A nanobody against a DUF6843 domain-containing protein from Bacillales

Target sequence: MLIVNSGSPDFRAINYYLPKEFEGCAVILYNQKDASPLTISNDKEIDIIFDENGFFKTSSPKDFGWQSEDDSGYHKANYFSGGTPLAKKDIHSHNSGSYGGDNAEDIQHESISVKTKDACQADLVINIIENNLK

Starting nanobody sequence: QVQLQESGGGLVQAGGSLRLSCAASGSLLSNYATGWYRQAPGKEREFVATISSSGVTLYADSVKGRFTISRDNAKNTVYLQMNSLKPEDTAVYYCAVFFPDDPDGRTSTIYWGQGTQVTVSS

Predicted complex (target, then binder):
């Protein structure tokens, strides 16, 4: 359930689907022109389905489904591994930021540390992004 | 063994600017990802910015658009230009160098500097 300071988002939850038995750093890369957009289901949920490497990219911005950029980023997050709900303790961190390259575009990312503390150290996040964009 | 020395911290008014420097010896920073973390009183150390060996940058949302990381390979120094400072930026800022533990880069060890205090008055 989400508590919103300046208005309600167009969705009530984001569902993060990780591969079966995934452990490590899962990364979401936004603003990718060659990727599919996010959609909001009839149940008002957004599904993010990671590939086997724990990587997901989308053309949508990170604030997709929010009414303004001033809206809180807080939302209900549901995490799954191989279709089975993950315990909240298995999510050690879920952070967001920007990714910069030669093109100087404002590219947003999220990183999720699953079952292993510190799996998403900044150098490792960069490695994951670069390896999955090649 | 790498040694890291931060400088450039201090007291500044909200809206002001500071430039942090992290000079390294014992290793060439150009070979590694390097970055900045910060720790405010009573909080865990948090990521601020990183620049990879190839110049790719990563920023935390809280500093995007206000802070810029850069590296001067000739001086073996990484910088953090901090603009539009806010009281919530008050923290000890630590330089970090990431050394891969294996060739695949699946894990890495962080070497830390001693830190430099930044205090932003409201």
């Amino acid at each position: 359930m989400l508590i919103v300071n300046s208005g309600s988002p167009d969705f009530r939850a984001i569902n993060y689907y990780l591969p079966k038995e995934f452990e490590g750093c899962a990364v979401i890369l936004y603003n990718q022109k060659d990727a599919s957009p996010l959609t909001i289901s009839n149940d008002k949920e957004i599904d993010i389905i990671f590939d086997e490497n724990g990587f997901f990219k989308t053309s949508s911005p990170k604030d997709f489904g929010w009414q303004s950029e001033d809206d809180s980023g807080y939302h209900k997050a549901n995490y799954f591994s191989g279709g089975t709900p993950l315990a909240k303790k298995d999510i050690h961190s879920h952070n967001s930021g920007s990714y910069g390259g030669d093109n100087a575009e404002d590219i947003q990312h999220e990183s999720i540390s699953v079952k292993t503390k510190d799996a998403c150290q900044a150098d490792l996040v960069i490695n994951i992004i670069e390896n999955n964009l090649k | 063994q790498v040694q890291l020395q931060e400088s450039g911290g201090g007291l500044v008014q909200a809206g002001g600017s500071l430039r942090l420097s992290c000079a390294a010896s014992g290793s060439l920073l150009s070979n590694y990802a390097t970055g900045w973390y910060r720790q405010a009183p009573g909080k865990e150390r948090e990521f601020v910015a990183t620049i990879s060996s190839s110049g790719v940058t990563l920023y935390a949302d809280s500093v995007k658009g206000r802070f810029t990381i850069s590296r001067d390979n000739a001086k073996n120094t990484v910088y953090l230009q901090m603009n539009s400072l806010k009281p919530e930026d008050t923290a000890v800022y630590y330089c970090a160098v990431f050394f891969p533990d294996d060739p695949d880069g699946r894990t890495s060890t962080i070497y830390w500097g001693q830190g430099t205090q930044v205090t932003v008055s409201s």

Residues are numbered sequentially along each chain, not by an antibody scheme. All structures and changes in binding described here come from computation, and none has been checked by experiment.

The site combines a target helix, A122 to E130, with a neighbouring strand, S96 to G101. The nanobody's CDR2 pairs with the strand, backbone to backbone, and lays L58 between strand and helix. Its CDR3 meets target Q121 and D123, while framework residues D61 and K64 form salt bridges with target K62 and D106. Each variant is built on and compared with the incumbent, the best design so far.

The first variant combines T50Y and F98R, and it ranks far lower than the starting design. In the incumbent, T50 rests against target A122 and F98 against target D123. Arginine might seem a natural partner for that aspartate, but the variant has no reliable docked structure. Crowding by the tyrosine or loss of the phenylalanine ring could be responsible.

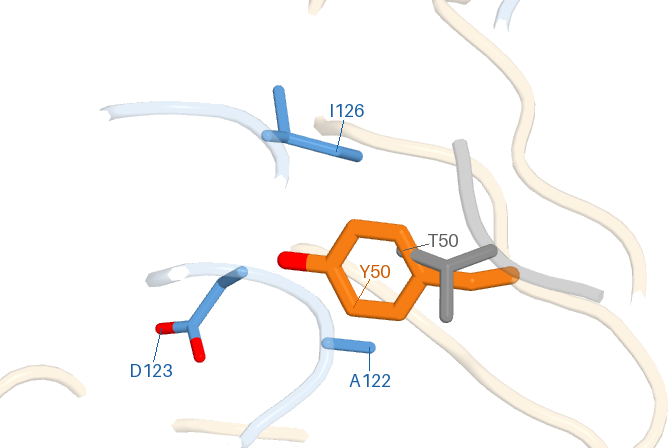
T50Y beside target A122, D123 and I126, with the old side chain gray, the new one orange and target residues blue. Throughout, dashed lines are the polar contacts of just the one model drawn; the text goes by what most predictions agree on, which may be fewer bonds.

With L58V, predicted affinity decreases sharply. The binder's leucine touches target Y99, H109, A122, V125 and I126, whereas the valine variant cannot be placed with confidence. Valine is also hydrophobic, but is shorter and branches next to the backbone, so it probably cannot fill this pocket.

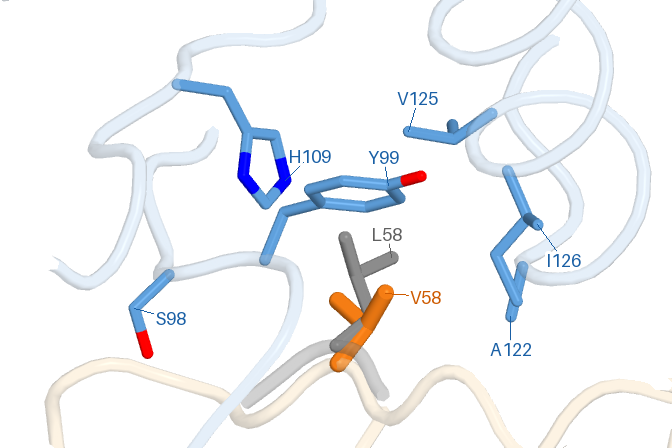
L58V among target S98, Y99, H109, A122, V125 and I126.

Pairing F98K with G105T makes predicted binding much weaker. The binder's F98 lies against target D123, and G105 only grazes target L124 and N127. No dependable complex emerges for the variant. A positive charge near D123 again brings no evident reward, although replacing a flexible glycine could also disturb CDR3.

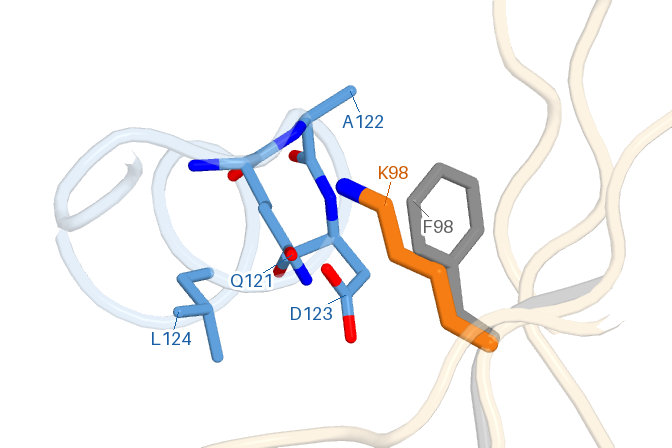
F98K near target Q121, A122, D123 and L124, with the variant laid onto the earlier design's pose.

S54R together with F98Y is predicted to be very harmful. The binder's S54 only brushes target E130, and tyrosine adds just a hydroxyl to the ring lying against target D123. The variant's placement is uncertain, so contacts cannot show which mutation is responsible.

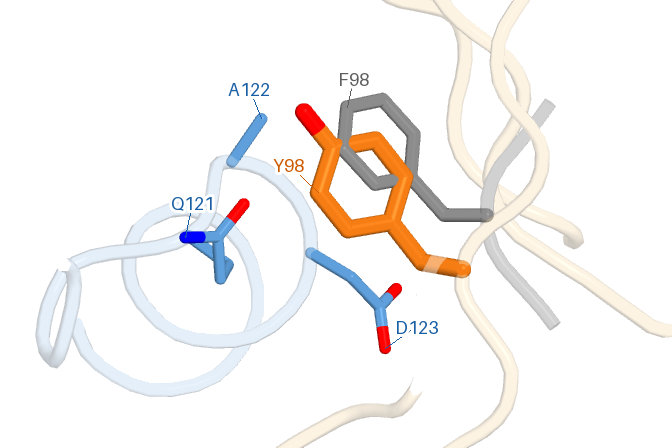
F98Y beside target Q121, A122 and D123.

T57V is predicted to be harmless, with no clear gain, and the incumbent stays. The binder's backbone hydrogen bond to target G100 persists, and valine adds some packing against that glycine. A bond made by the main chain can plausibly survive such a swap between similarly shaped side chains.

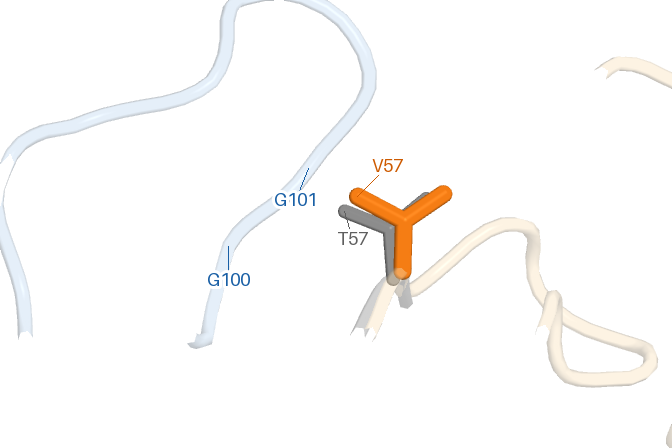
T57V next to target G100 and G101.

The variant carrying L58F and G105Y ranks far lower. It puts one ring in the leucine's pocket between target Y99 and the helix, and another where glycine skims target L124 and N127. No convincing binding arrangement results, and either increase in bulk could be the cause.

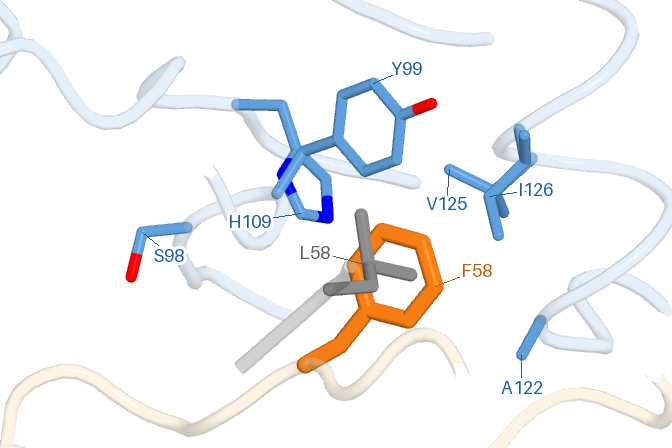
L58F among target S98, Y99, H109, A122, V125 and I126.

When V56N and T57Y are made together, predicted affinity increases, and the variant becomes the incumbent. The binder's V56 lay against target Y99 and I126. Asparagine gives up I126 but stays against Y99, and hydrogen-bonds to both Y99 and E130. The binder's Y57 keeps the backbone bond to target G100, lies over G100 and G101, and hydrogen-bonds to D106 and the G101 backbone. Glycines leave a flat surface that may suit a ring, but the gain cannot be assigned to either mutation alone.

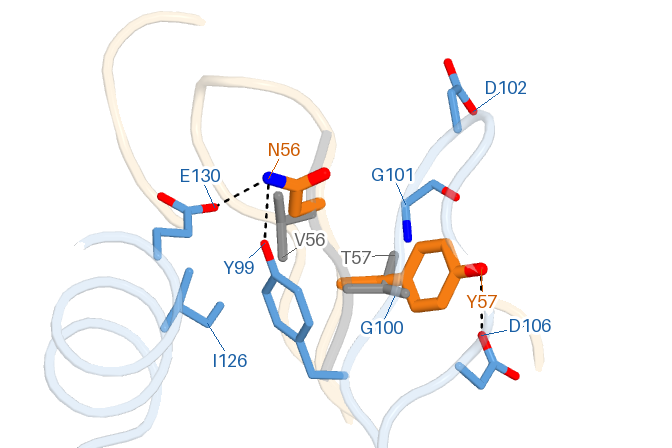
V56N and T57Y with target Y99, G100, G101, D102, D106, I126 and E130.

N56R with Y57T leaves predicted binding about the same, so the incumbent is kept. The binder's R56 touches target Y99 without the asparagine's hydrogen bonds. Its T57 loses the ring's contacts, while retaining the main-chain pairing and adding a bond to the target G100 backbone. The contacts do not explain why these losses cost so little, but this combination evidently does about as well as asparagine and tyrosine.

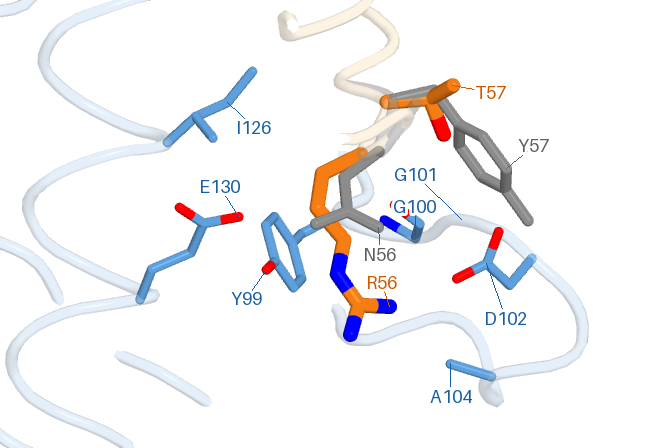
N56R and Y57T near target Y99, G100, G101, D102, I126 and E130.

S108D makes predicted binding far weaker. The binder's serine hydrogen-bonds to target Q121 and D123, and also reaches Q121 through its backbone. Aspartate loses these bonds and sets a negative charge beside D123. Lost bonding and repulsion probably both contribute, and new bonds from binder D61 to the backbone of target S96 and G97 do not compensate.

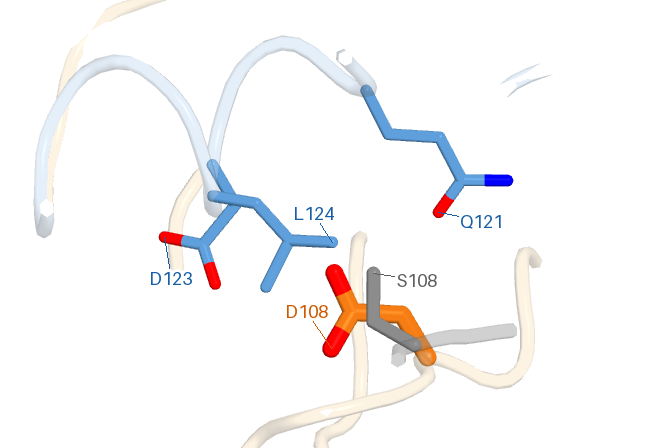
S108D facing target Q121, D123 and L124.

The combination of L58Y and I110Y ranks much lower. Tyrosines replace the pocket leucine and the isoleucine that leans on target Q121, and the complex can no longer be modelled confidently. Both smaller and larger residues at binder position 58 have now fared badly. This suggests a close fit for leucine, though only valine was tried alone.

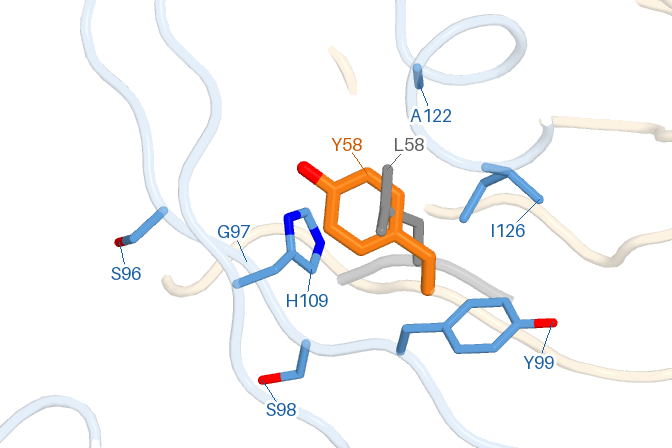
L58Y near target S98, Y99, H109, A122 and I126.

For T107I with S108T, predicted affinity decreases steeply. The binder's T107 just reaches target L124, and isoleucine makes no lasting contact despite that hydrophobic neighbour. Its T108 still hydrogen-bonds to target D123 but loses the bonds to Q121. The extra methyl may shift the loop, although the mutation at 107 could share responsibility.

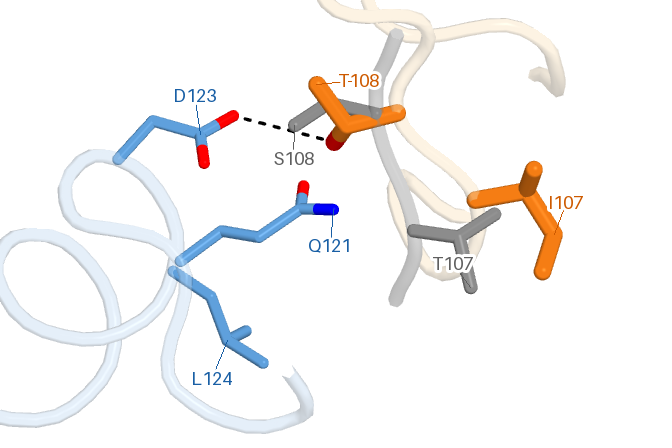
T107I and S108T beside target Q121, D123 and L124.

S54R alone is predicted to be helpful and is carried forward. Where the binder's serine hardly reached target E130, arginine lies against it and forms a salt bridge, which apparently outweighs the nearby positive charge of target K134. Binder S52 also gains a hydrogen bond to E130, and F98 gains contact with target Q121. This points to F98Y as the problem in the earlier pairing, though the incumbent has changed since then.

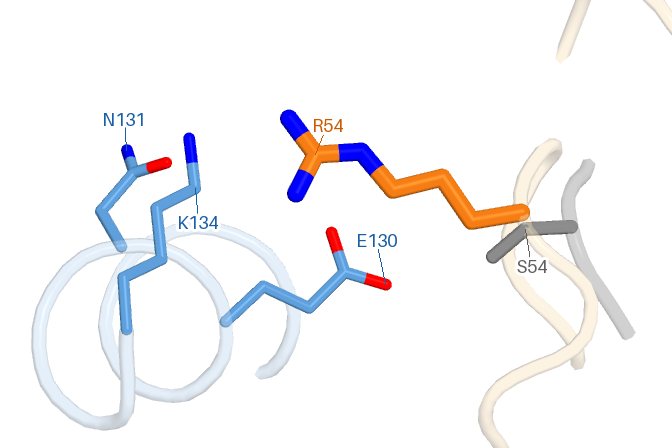
S54R with target E130, N131 and K134.

Adding S52N and D102P gives stronger predicted binding and a new incumbent. Like serine, the binder's N52 touches target I126 and hydrogen-bonds to E130. Binder position 102 has no persistent contact before or after. Elsewhere, binder R54 trades its packing on E130 for a hydrogen bond to target N127, and L58 loses contact with target H109. Proline might stiffen CDR3 or usefully remove a negative charge, but these contacts do not clearly account for the gain.

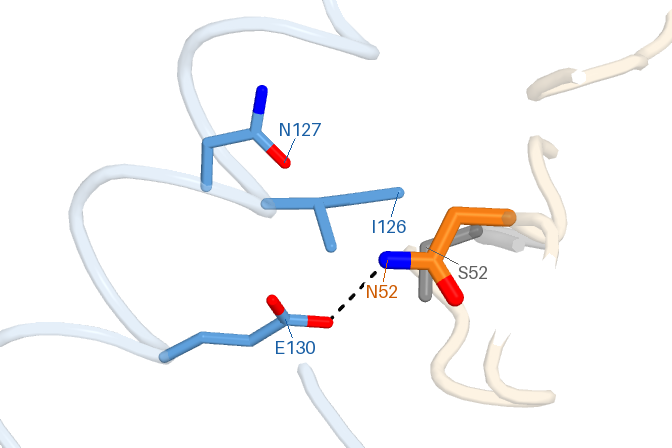
S52N beside target I126, N127 and E130.

N31V ranks about level with the incumbent and is not adopted. Neither side chain at this CDR1 position stays in contact with the target, which probably explains the indifference. Binder R54 regains its packing on target E130 without evident benefit.

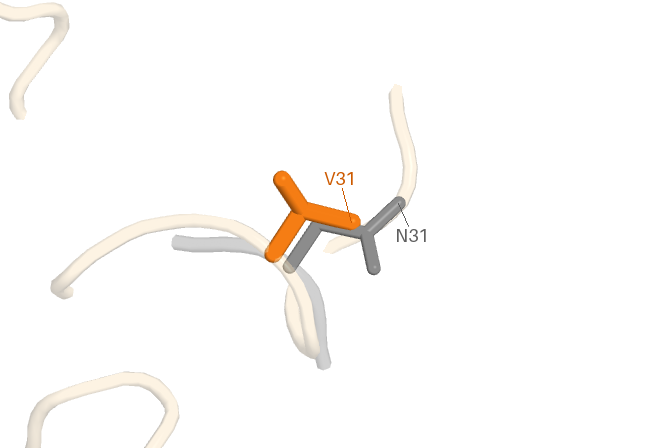
N31V, with no target residue close enough to be drawn.

With Y57F and S108A, predicted affinity decreases, and the incumbent stands. By now the binder's Y57 shows only its backbone bond to target G100 and its packing on G100 and G101, all of which phenylalanine preserves. The binder's A108 keeps the backbone bond to target Q121 but loses the side-chain bonds to Q121 and D123, and I110 slips away from Q121. The missing serine hydroxyl is the likelier cause, though the mutations were not separated.

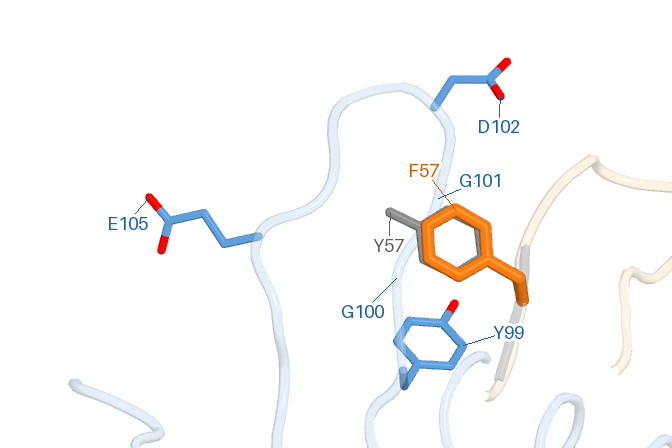
Y57F near target Y99, G100, G101, D102 and E105.

The best design overall carries S52N, S54R, V56N, T57Y and D102P. It ranks far higher than the start, and its interface is predicted with confidence.

Final nanobody sequence: QVQLQESGGGLVQAGGSLRLSCAASGSLLSNYATGWYRQAPGKEREFVATINSRGNYLYADSVKGRFTISRDNAKNTVYLQMNSLKPEDTAVYYCAVFFPDPPDGRTSTIYWGQGTQVTVSS

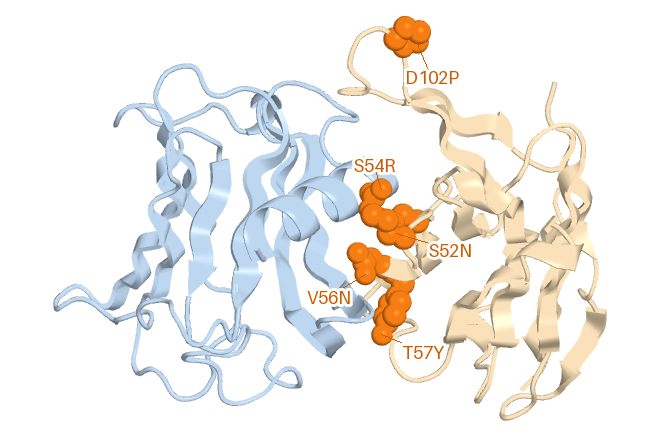
The whole final complex, with the target pale blue, the binder pale orange and side chains that differ from the start as orange spheres.

The predictions favor a binder that keeps leucine at 58, against target Y99, A122, V125 and I126, and pairs the backbone of positions 57 and 59 with target G100 and S98. Side chains at 57 can vary, and tyrosine is the one retained. Around target E130 and N127, they favor polar partners, most clearly arginine at 54, accompanied by asparagines at 52 and 56. Near target Q121 and D123, they favor phenylalanine at 98 and a small hydrogen-bonding serine at 108. The framework salt bridges from D61 and K64 remain in the final model but were never tested by mutation. The clearest things to avoid are shortening the binder's L58 and placing a negative charge beside target D123. Rings at 58 and replacements for F98 also look unfavorable, though these were tried only alongside other mutations.